Side-chain replacements in a minibinder against a carboxymuconolactone decarboxylase-like protein

The starting design was a helical minibinder of 93 residues, set against a carboxymuconolactone decarboxylase-like domain-containing protein. Nothing was measured: every statement about binding was inferred from predicted structures.

Target sequence: MMEKRVDYGLVSPNGIRSLRDLETYLHGSNLEPALLELVKLRASILNGCAFCIDMHSKEARARGEMEQRLYALAAWREAPFFSERESAALAWTDAITRIDEGVSDALYENVRRYFEEKELVDLTLAVVAINAWNRLAIAFRTPAGSYRPDLDR

Starting binder: NNLTEEEKNRKFLRMVVEALQVLAEEGKYFYEDRVQLYQILQTAAKYVEGKGYDDLVKAFKSFAEKLQTESMSDEEILSEIEELISKIKKALQ

Here is the predicted structure of the unmutated complex.
Amino acid sequence: MMEKRVDYGLVSPNGIRSLRDLETYLHGSNLEPALLELVKLRASILNGCAFCIDMHSKEARARGEMEQRLYALAAWREAPFFSERESAALAWTDAITRIDEGVSDALYENVRRYFEEKELVDLTLAVVAINAWNRLAIAFRTPAGSYRPDLDR
Amino acid sequence: NNLTEEEKNRKFLRMVVEALQVLAEEGKYFYEDRVQLYQILQTAAKYVEGKGYDDLVKAFKSFAEKLQTESMSDEEILSEIEELISKIKKALQ
């Protein structure tokens, strides 16, 4: 296990507060909390952020998410566990996370079938936010698994 | 940098106070905020452990344990943050 670098929340609290304020906005948005957890976990898997995968899988389970849906996020396109709205959000998450591959008109037209303009901007903000957290945790080697709230199986 | 070990400890503790003050301004503590607070508390306890700040180490560890074992409300978390800030400031006097 690689050694932790800097605790960015301790060292740059005002900078990190700005990112936490975005999370507070998203918690108050019209987007379903369960959807946001899928988005956060999927982006974390794509970016390889062990800390974020651990944290968001625990949070989703605490919220009542089924474990099989979380396991299937790694291959969500092949899994029958996600609604059309959820699948559209996951495809959007993939495209925004791997932004250098572009965001096609076809992808945009499809996601707009399930998300109104404000919802789509907020969804995009959620993907941007989790990508920011993934990058901070990876860059500063935040260890996974240390925070273990008393979760009921 | 030519700071003595104690000057480094005091600088670090002032940094902890600033981080806690920023968290105190939020007033709502979602899961992600609690994880970050937990990490700050564990980092702080580890940094000053064995360096003459035993009461603070106990306070940091106690709060971190409560975050994991108790269903703390936002108001309870804020209260604990403010008490901890006061305790650190007193130790720095």

The binder's first helix lay along the target's Leu10, Val11 and Pro13, and its Glu25 and Glu26 formed salt bridges with target Arg17 and Arg20. The second helix covered target Phe51, Met55 and Tyr147, while the third reached the loop around target Arg148. Each trial was compared with the best design so far, called the reference, which was initially the starting design.

Trial 1. Ser71His left predicted binding essentially unchanged. The serine, in a binder loop, had no steady partner, and the histidine only grazed target Leu151. The replacement was not kept.

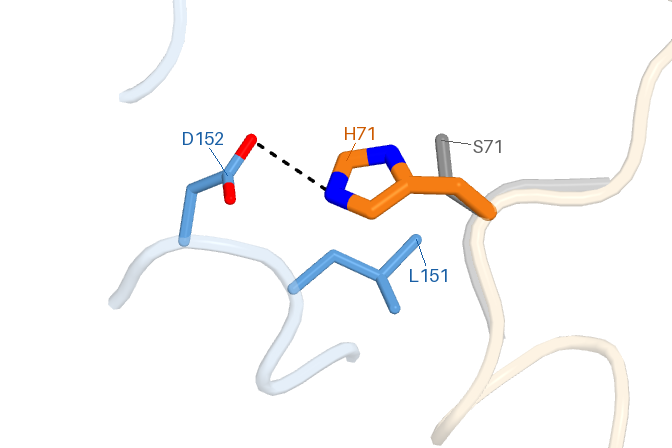
Ser71His near target Leu151 and Asp152, with the old side chain gray, the new one orange and target residues blue. Each close-up shows one of several predicted models, with close polar atoms joined by dashes; the text counts only contacts that most of the models share.

Trial 2. Phe30Asn/Gln36His underperformed in silico and was dropped. In the loop before the binder's second helix, Asn30 exchanged the phenyl ring's packing against target Thr24 and His27 for a hydrogen bond to His27. Within that helix, His36 met target Trp133 but lacked the glutamine's hydrogen bond to target Arg20. This trial alone could not apportion the loss.

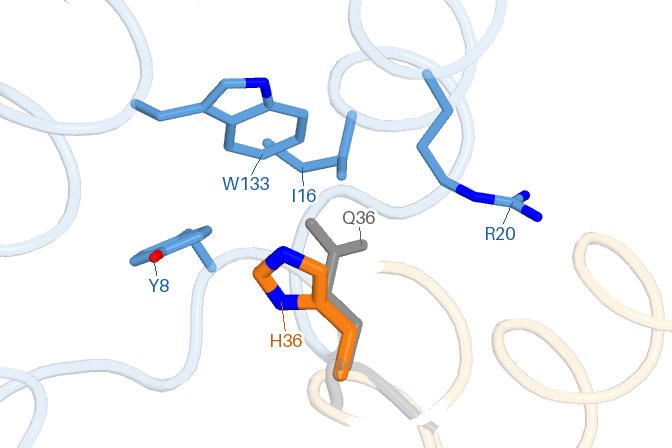
Gln36His with target Tyr8, Ile16, Arg20 and Trp133.

Trial 3. Phe30Asn alone was predicted to weaken binding. The asparagine scarcely reached target His27, and binder Leu23 lost its packing against target Arg20. The ring's contacts had apparently been given up with little in return, so the starting design remained the reference.

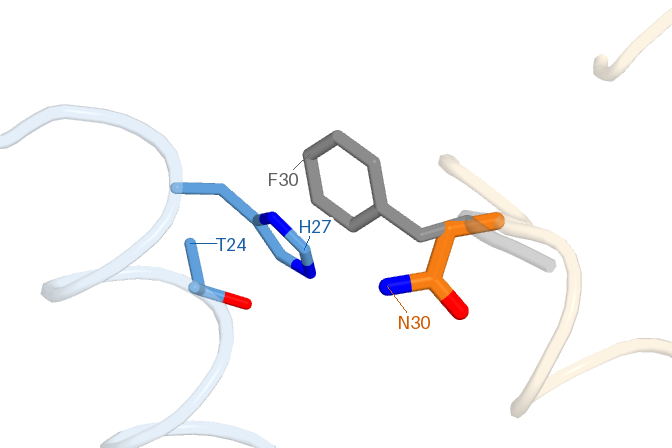
Phe30Asn beside target Thr24 and His27.

Trial 4. Tyr31Met/Glu32Tyr improved predicted binding and became the reference. At the start of the binder's second helix, Met31 retained the tyrosine's contacts with target Met55, Glu59 and Tyr147, trading Pro149 for His56. Glu32 had paired with target Lys40 and hydrogen-bonded to His27, but sat near the like charges of Glu23 and Glu59. Tyr32 instead packed against target Arg20, Glu23, Met55, His56 and Trp133 and hydrogen-bonded to His56. Relief of repulsion and fuller packing were plausible causes, although neither replacement was tested alone.

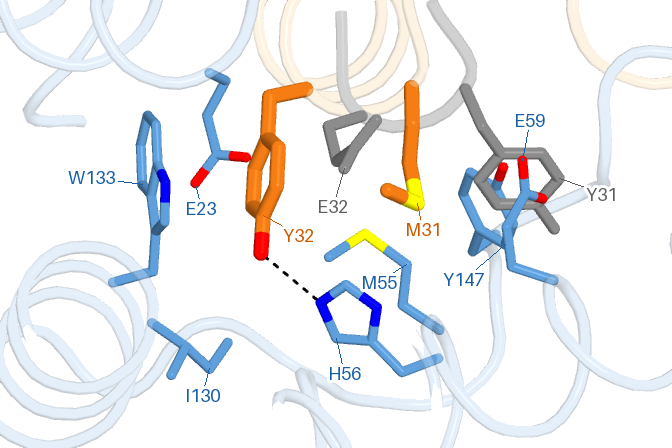
Tyr31Met/Glu32Tyr among target Glu23, Met55, His56, Glu59, Trp133 and Tyr147.

Trial 5. With Val35Trp/Gln39His, predicted binding was weaker, and the reference stood. Midway along the binder's second helix, Val35 had rested on target Phe51 and Tyr147. The tryptophan kept Phe51 and reached Tyr8, Met55 and Thr142, but left Tyr147. His39, like the glutamine, made only glancing contacts, and binder Thr43 stopped packing on target Asp7. The indole may have been too bulky, though its effect was not isolated.

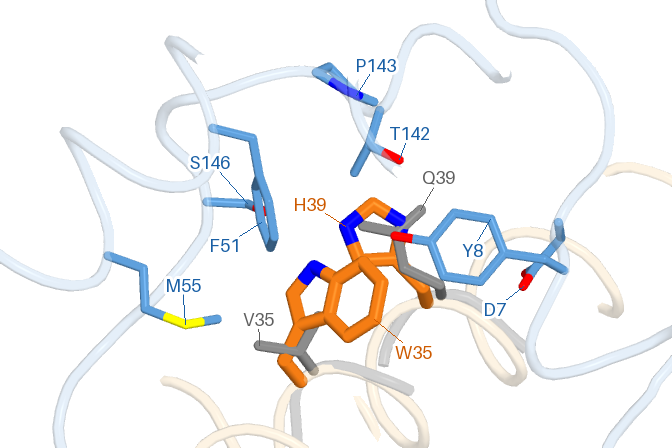
Val35Trp/Gln39His with target Asp7, Tyr8, Phe51, Met55 and Thr142.

Trial 6. Ala19Leu sharply reduced predicted binding and was discarded. The alanine, in the binder's first helix, had nestled against target Leu10 and Pro13. With leucine, the binder could no longer be placed reliably on the target, suggesting that this spot had room for little more than a methyl group.

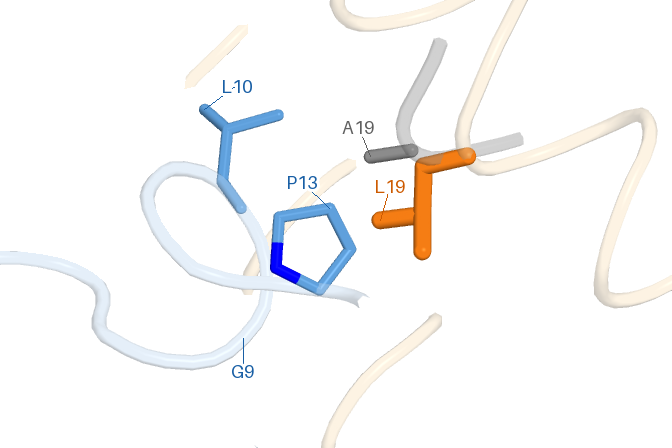
Ala19Leu against target Gly9, Leu10 and Pro13.

Trial 7. Met31Arg was expected to hurt binding and was not retained. The arginine preserved packing with target Met55, Glu59 and Tyr147 and formed salt bridges with Glu37 and Glu59. However, it lost target His56 and brought positive charge near Lys40, while binder Val35 came away from target Phe51. The new ion pairs apparently did not repay these costs.

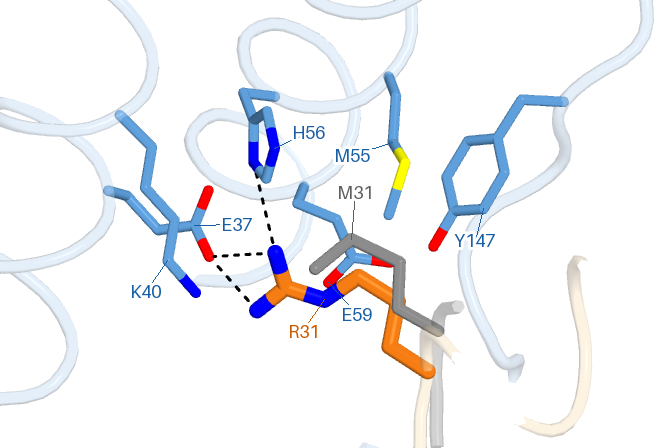
Met31Arg among target Glu37, Lys40, Met55, Glu59 and Tyr147.

Trial 8. Leu23Ile/Ile40Val performed about as well as the reference in silico and was set aside. In the binder's first helix, Leu23 had only brushed target Arg20, and isoleucine found no lasting contact. In the second, the shorter Val40 lost target Gly9 but kept Leu10. A salt bridge from binder Arg34 to target Asp150 also disappeared, without evident net cost.

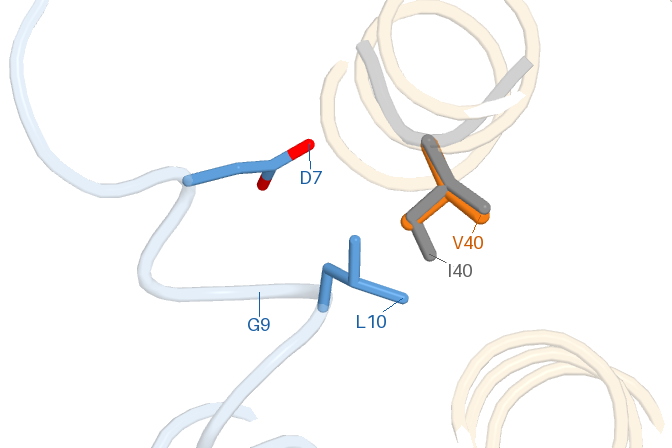
Ile40Val near target Asp7, Gly9 and Leu10.

Trial 9. Predicted binding was about the same with Gln39Phe, so the glutamine stayed. It had lightly touched target Lys4 and Asp7, whereas the phenyl ring packed against target Phe51, Thr142 and Pro143. The contacts did not explain why this added packing brought no gain.

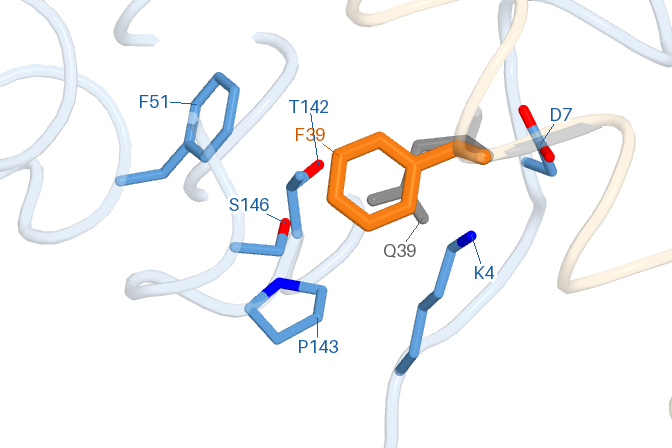
Gln39Phe with target Lys4, Asp7, Phe51, Thr142 and Pro143.

Trial 10. Gln36His was predicted to strengthen binding and was carried into the new reference. The histidine gave up the glutamine's contacts with target Gly9, but kept the hydrogen bond and packing with Arg20 and added packing against Trp133. A compact polar ring seemed able to serve both partners. In trial 2, with different binder residues at positions 30 to 32, it had missed Arg20.

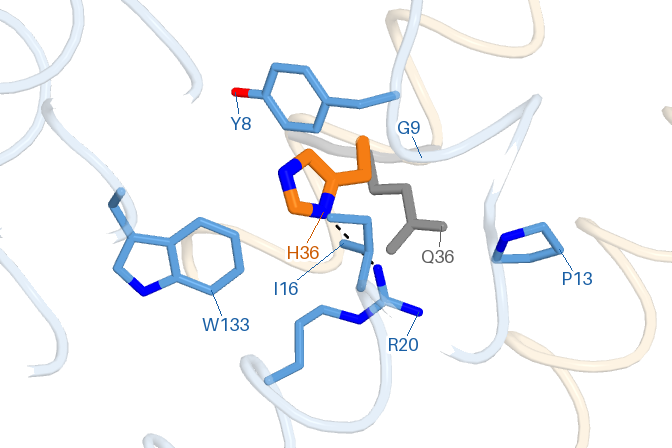
Gln36His among target Gly9, Pro13, Ile16, Arg20 and Trp133.

Trial 11. His36Tyr underperformed in silico, and the histidine was retained. The larger ring packed against target Tyr8, Ile16, Phe51 and Trp133 and hydrogen-bonded to Tyr8. Yet it abandoned target Arg20, as did binder Tyr32. Holding that arginine appeared to matter more than extending the nonpolar contact.

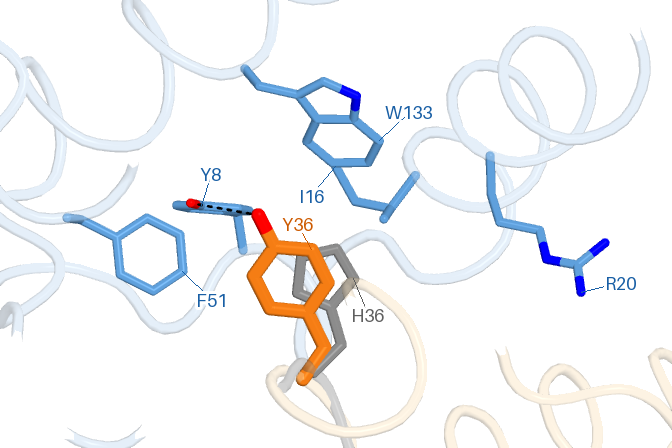
His36Tyr with target Tyr8, Ile16, Arg20, Phe51 and Trp133.

Trial 12. Tyr32Ser/Gln68Arg was predicted to weaken binding severely and was discarded. Ser32 kept only target Met55, losing Arg20, His56 and Trp133, and binder His36 also released Arg20. In the binder's third helix, Gln68 had hydrogen-bonded to target Ser146 and Arg148, whereas Arg68 merely skimmed the latter. Emptying the tyrosine's site was a likely cause, but either replacement could have contributed.

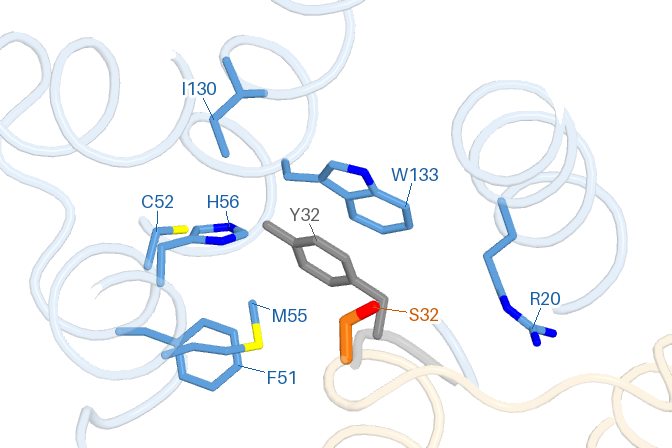
Tyr32Ser with target Arg20, Met55, His56 and Trp133.

Trial 13. Phe30Gln/Val35Leu made no appreciable difference to predicted binding and was not adopted. Gln30 packed against target His27, as the phenylalanine had. Leu35 stayed on target Phe51 and exchanged Tyr147 for Met55, consistent with a nonpolar patch that accepted either aliphatic side chain.

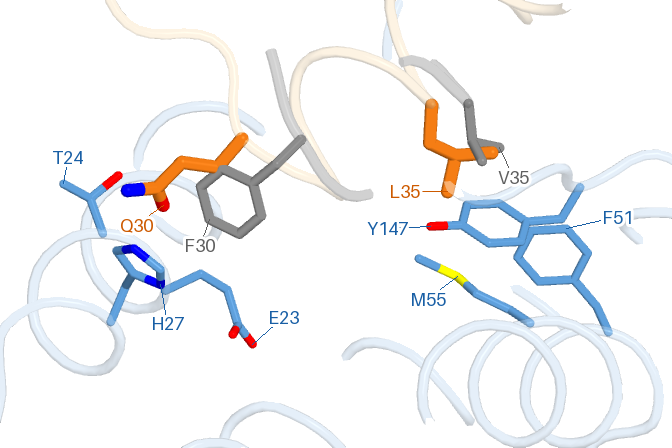
Phe30Gln/Val35Leu with target His27, Phe51, Met55 and Tyr147.

Trial 14. Glu25Gln reduced predicted binding, leaving the reference in place. Removing this charge from the binder's first helix turned a salt bridge with target Arg17 into a hydrogen bond. Binder Glu26 picked up a salt bridge to Arg17 but lay near target Asp21, and binder Tyr32 and His36 both lost target Arg20. The charge may therefore have helped to organize contacts with both arginines.

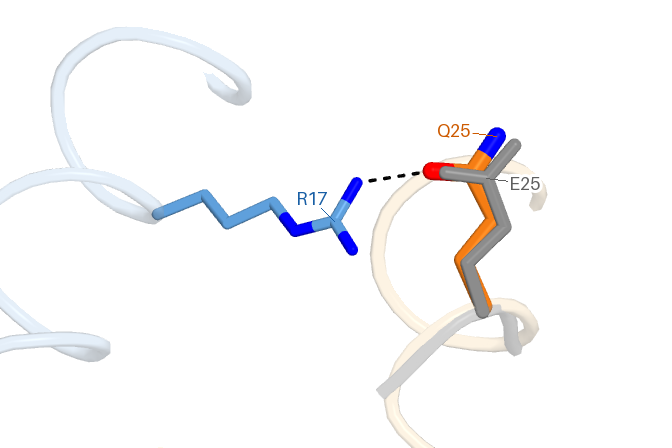
Glu25Gln facing target Arg17.

Trial 15. Phe30Asn outperformed the reference in silico and was kept. The phenylalanine had by then been packing only on target His27. The asparagine hydrogen-bonded to target Thr24 and the backbone of Arg20, neither of which it had done in trial 3, and binder Val35 gained packing on target Met55. The intervening replacements at binder positions 31, 32 and 36 had presumably changed where the amide could reach.

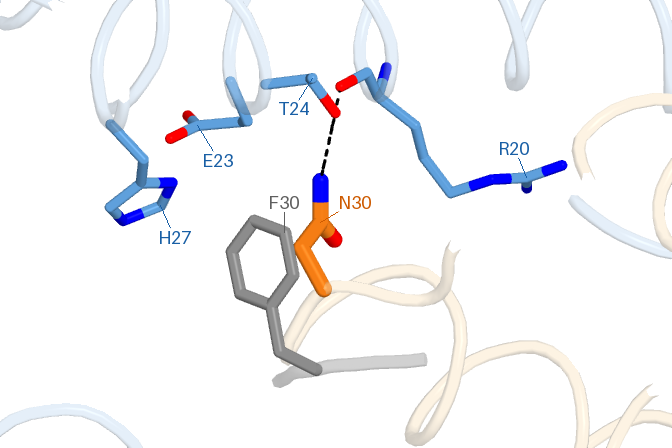
Phe30Asn with target Arg20, Glu23, Thr24 and His27.

The best design carried Phe30Asn/Tyr31Met/Glu32Tyr/Gln36His. Its predicted binding was much stronger than that of the starting design, and its interface was modelled with confidence.

Final binder: NNLTEEEKNRKFLRMVVEALQVLAEEGKYNMYDRVHLYQILQTAAKYVEGKGYDDLVKAFKSFAEKLQTESMSDEEILSEIEELISKIKKALQ

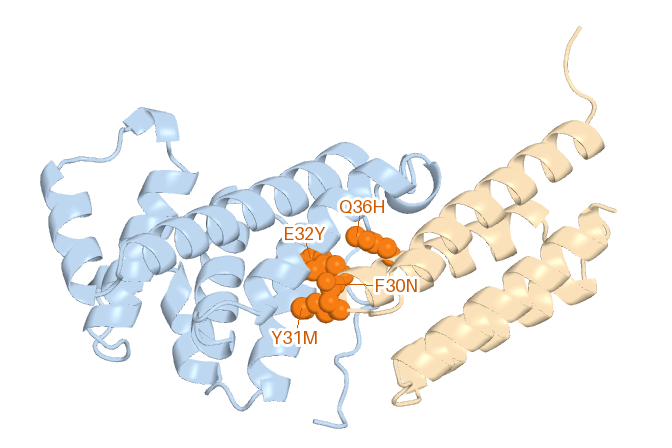
The final complex, with the target pale blue, the binder pale orange and side chains that differ from the start as orange spheres.

Against this target, the predictions favored a first helix fitted closely to target Leu10 and Pro13, with a small alanine at binder position 19, nonpolar side chains at 12, 15, 16 and 22, and glutamates at 25 and 26 facing target Arg17 and Arg20. In the second helix, they favored an uncharged methionine at 31, an aromatic tyrosine at 32 against target Met55, His56 and Trp133, a modest aliphatic residue at 35 over target Phe51, and a histidine at 36 linking target Arg20 and Trp133. Asparagine at binder position 30 was favored only once those neighbors were in place. Binder positions 23, 39, 40 and 71 offered no gain with the replacements tried.

The predictions argued against added bulk at binder position 19, positive charge at 31, tyrosine at 36 and loss of the charge at 25. Paired replacements also cast doubt on tryptophan at 35 and serine at 32. Extra contacts alone were a poor guide, and several designs with weaker predicted binding shared a loosened hold on target Arg20.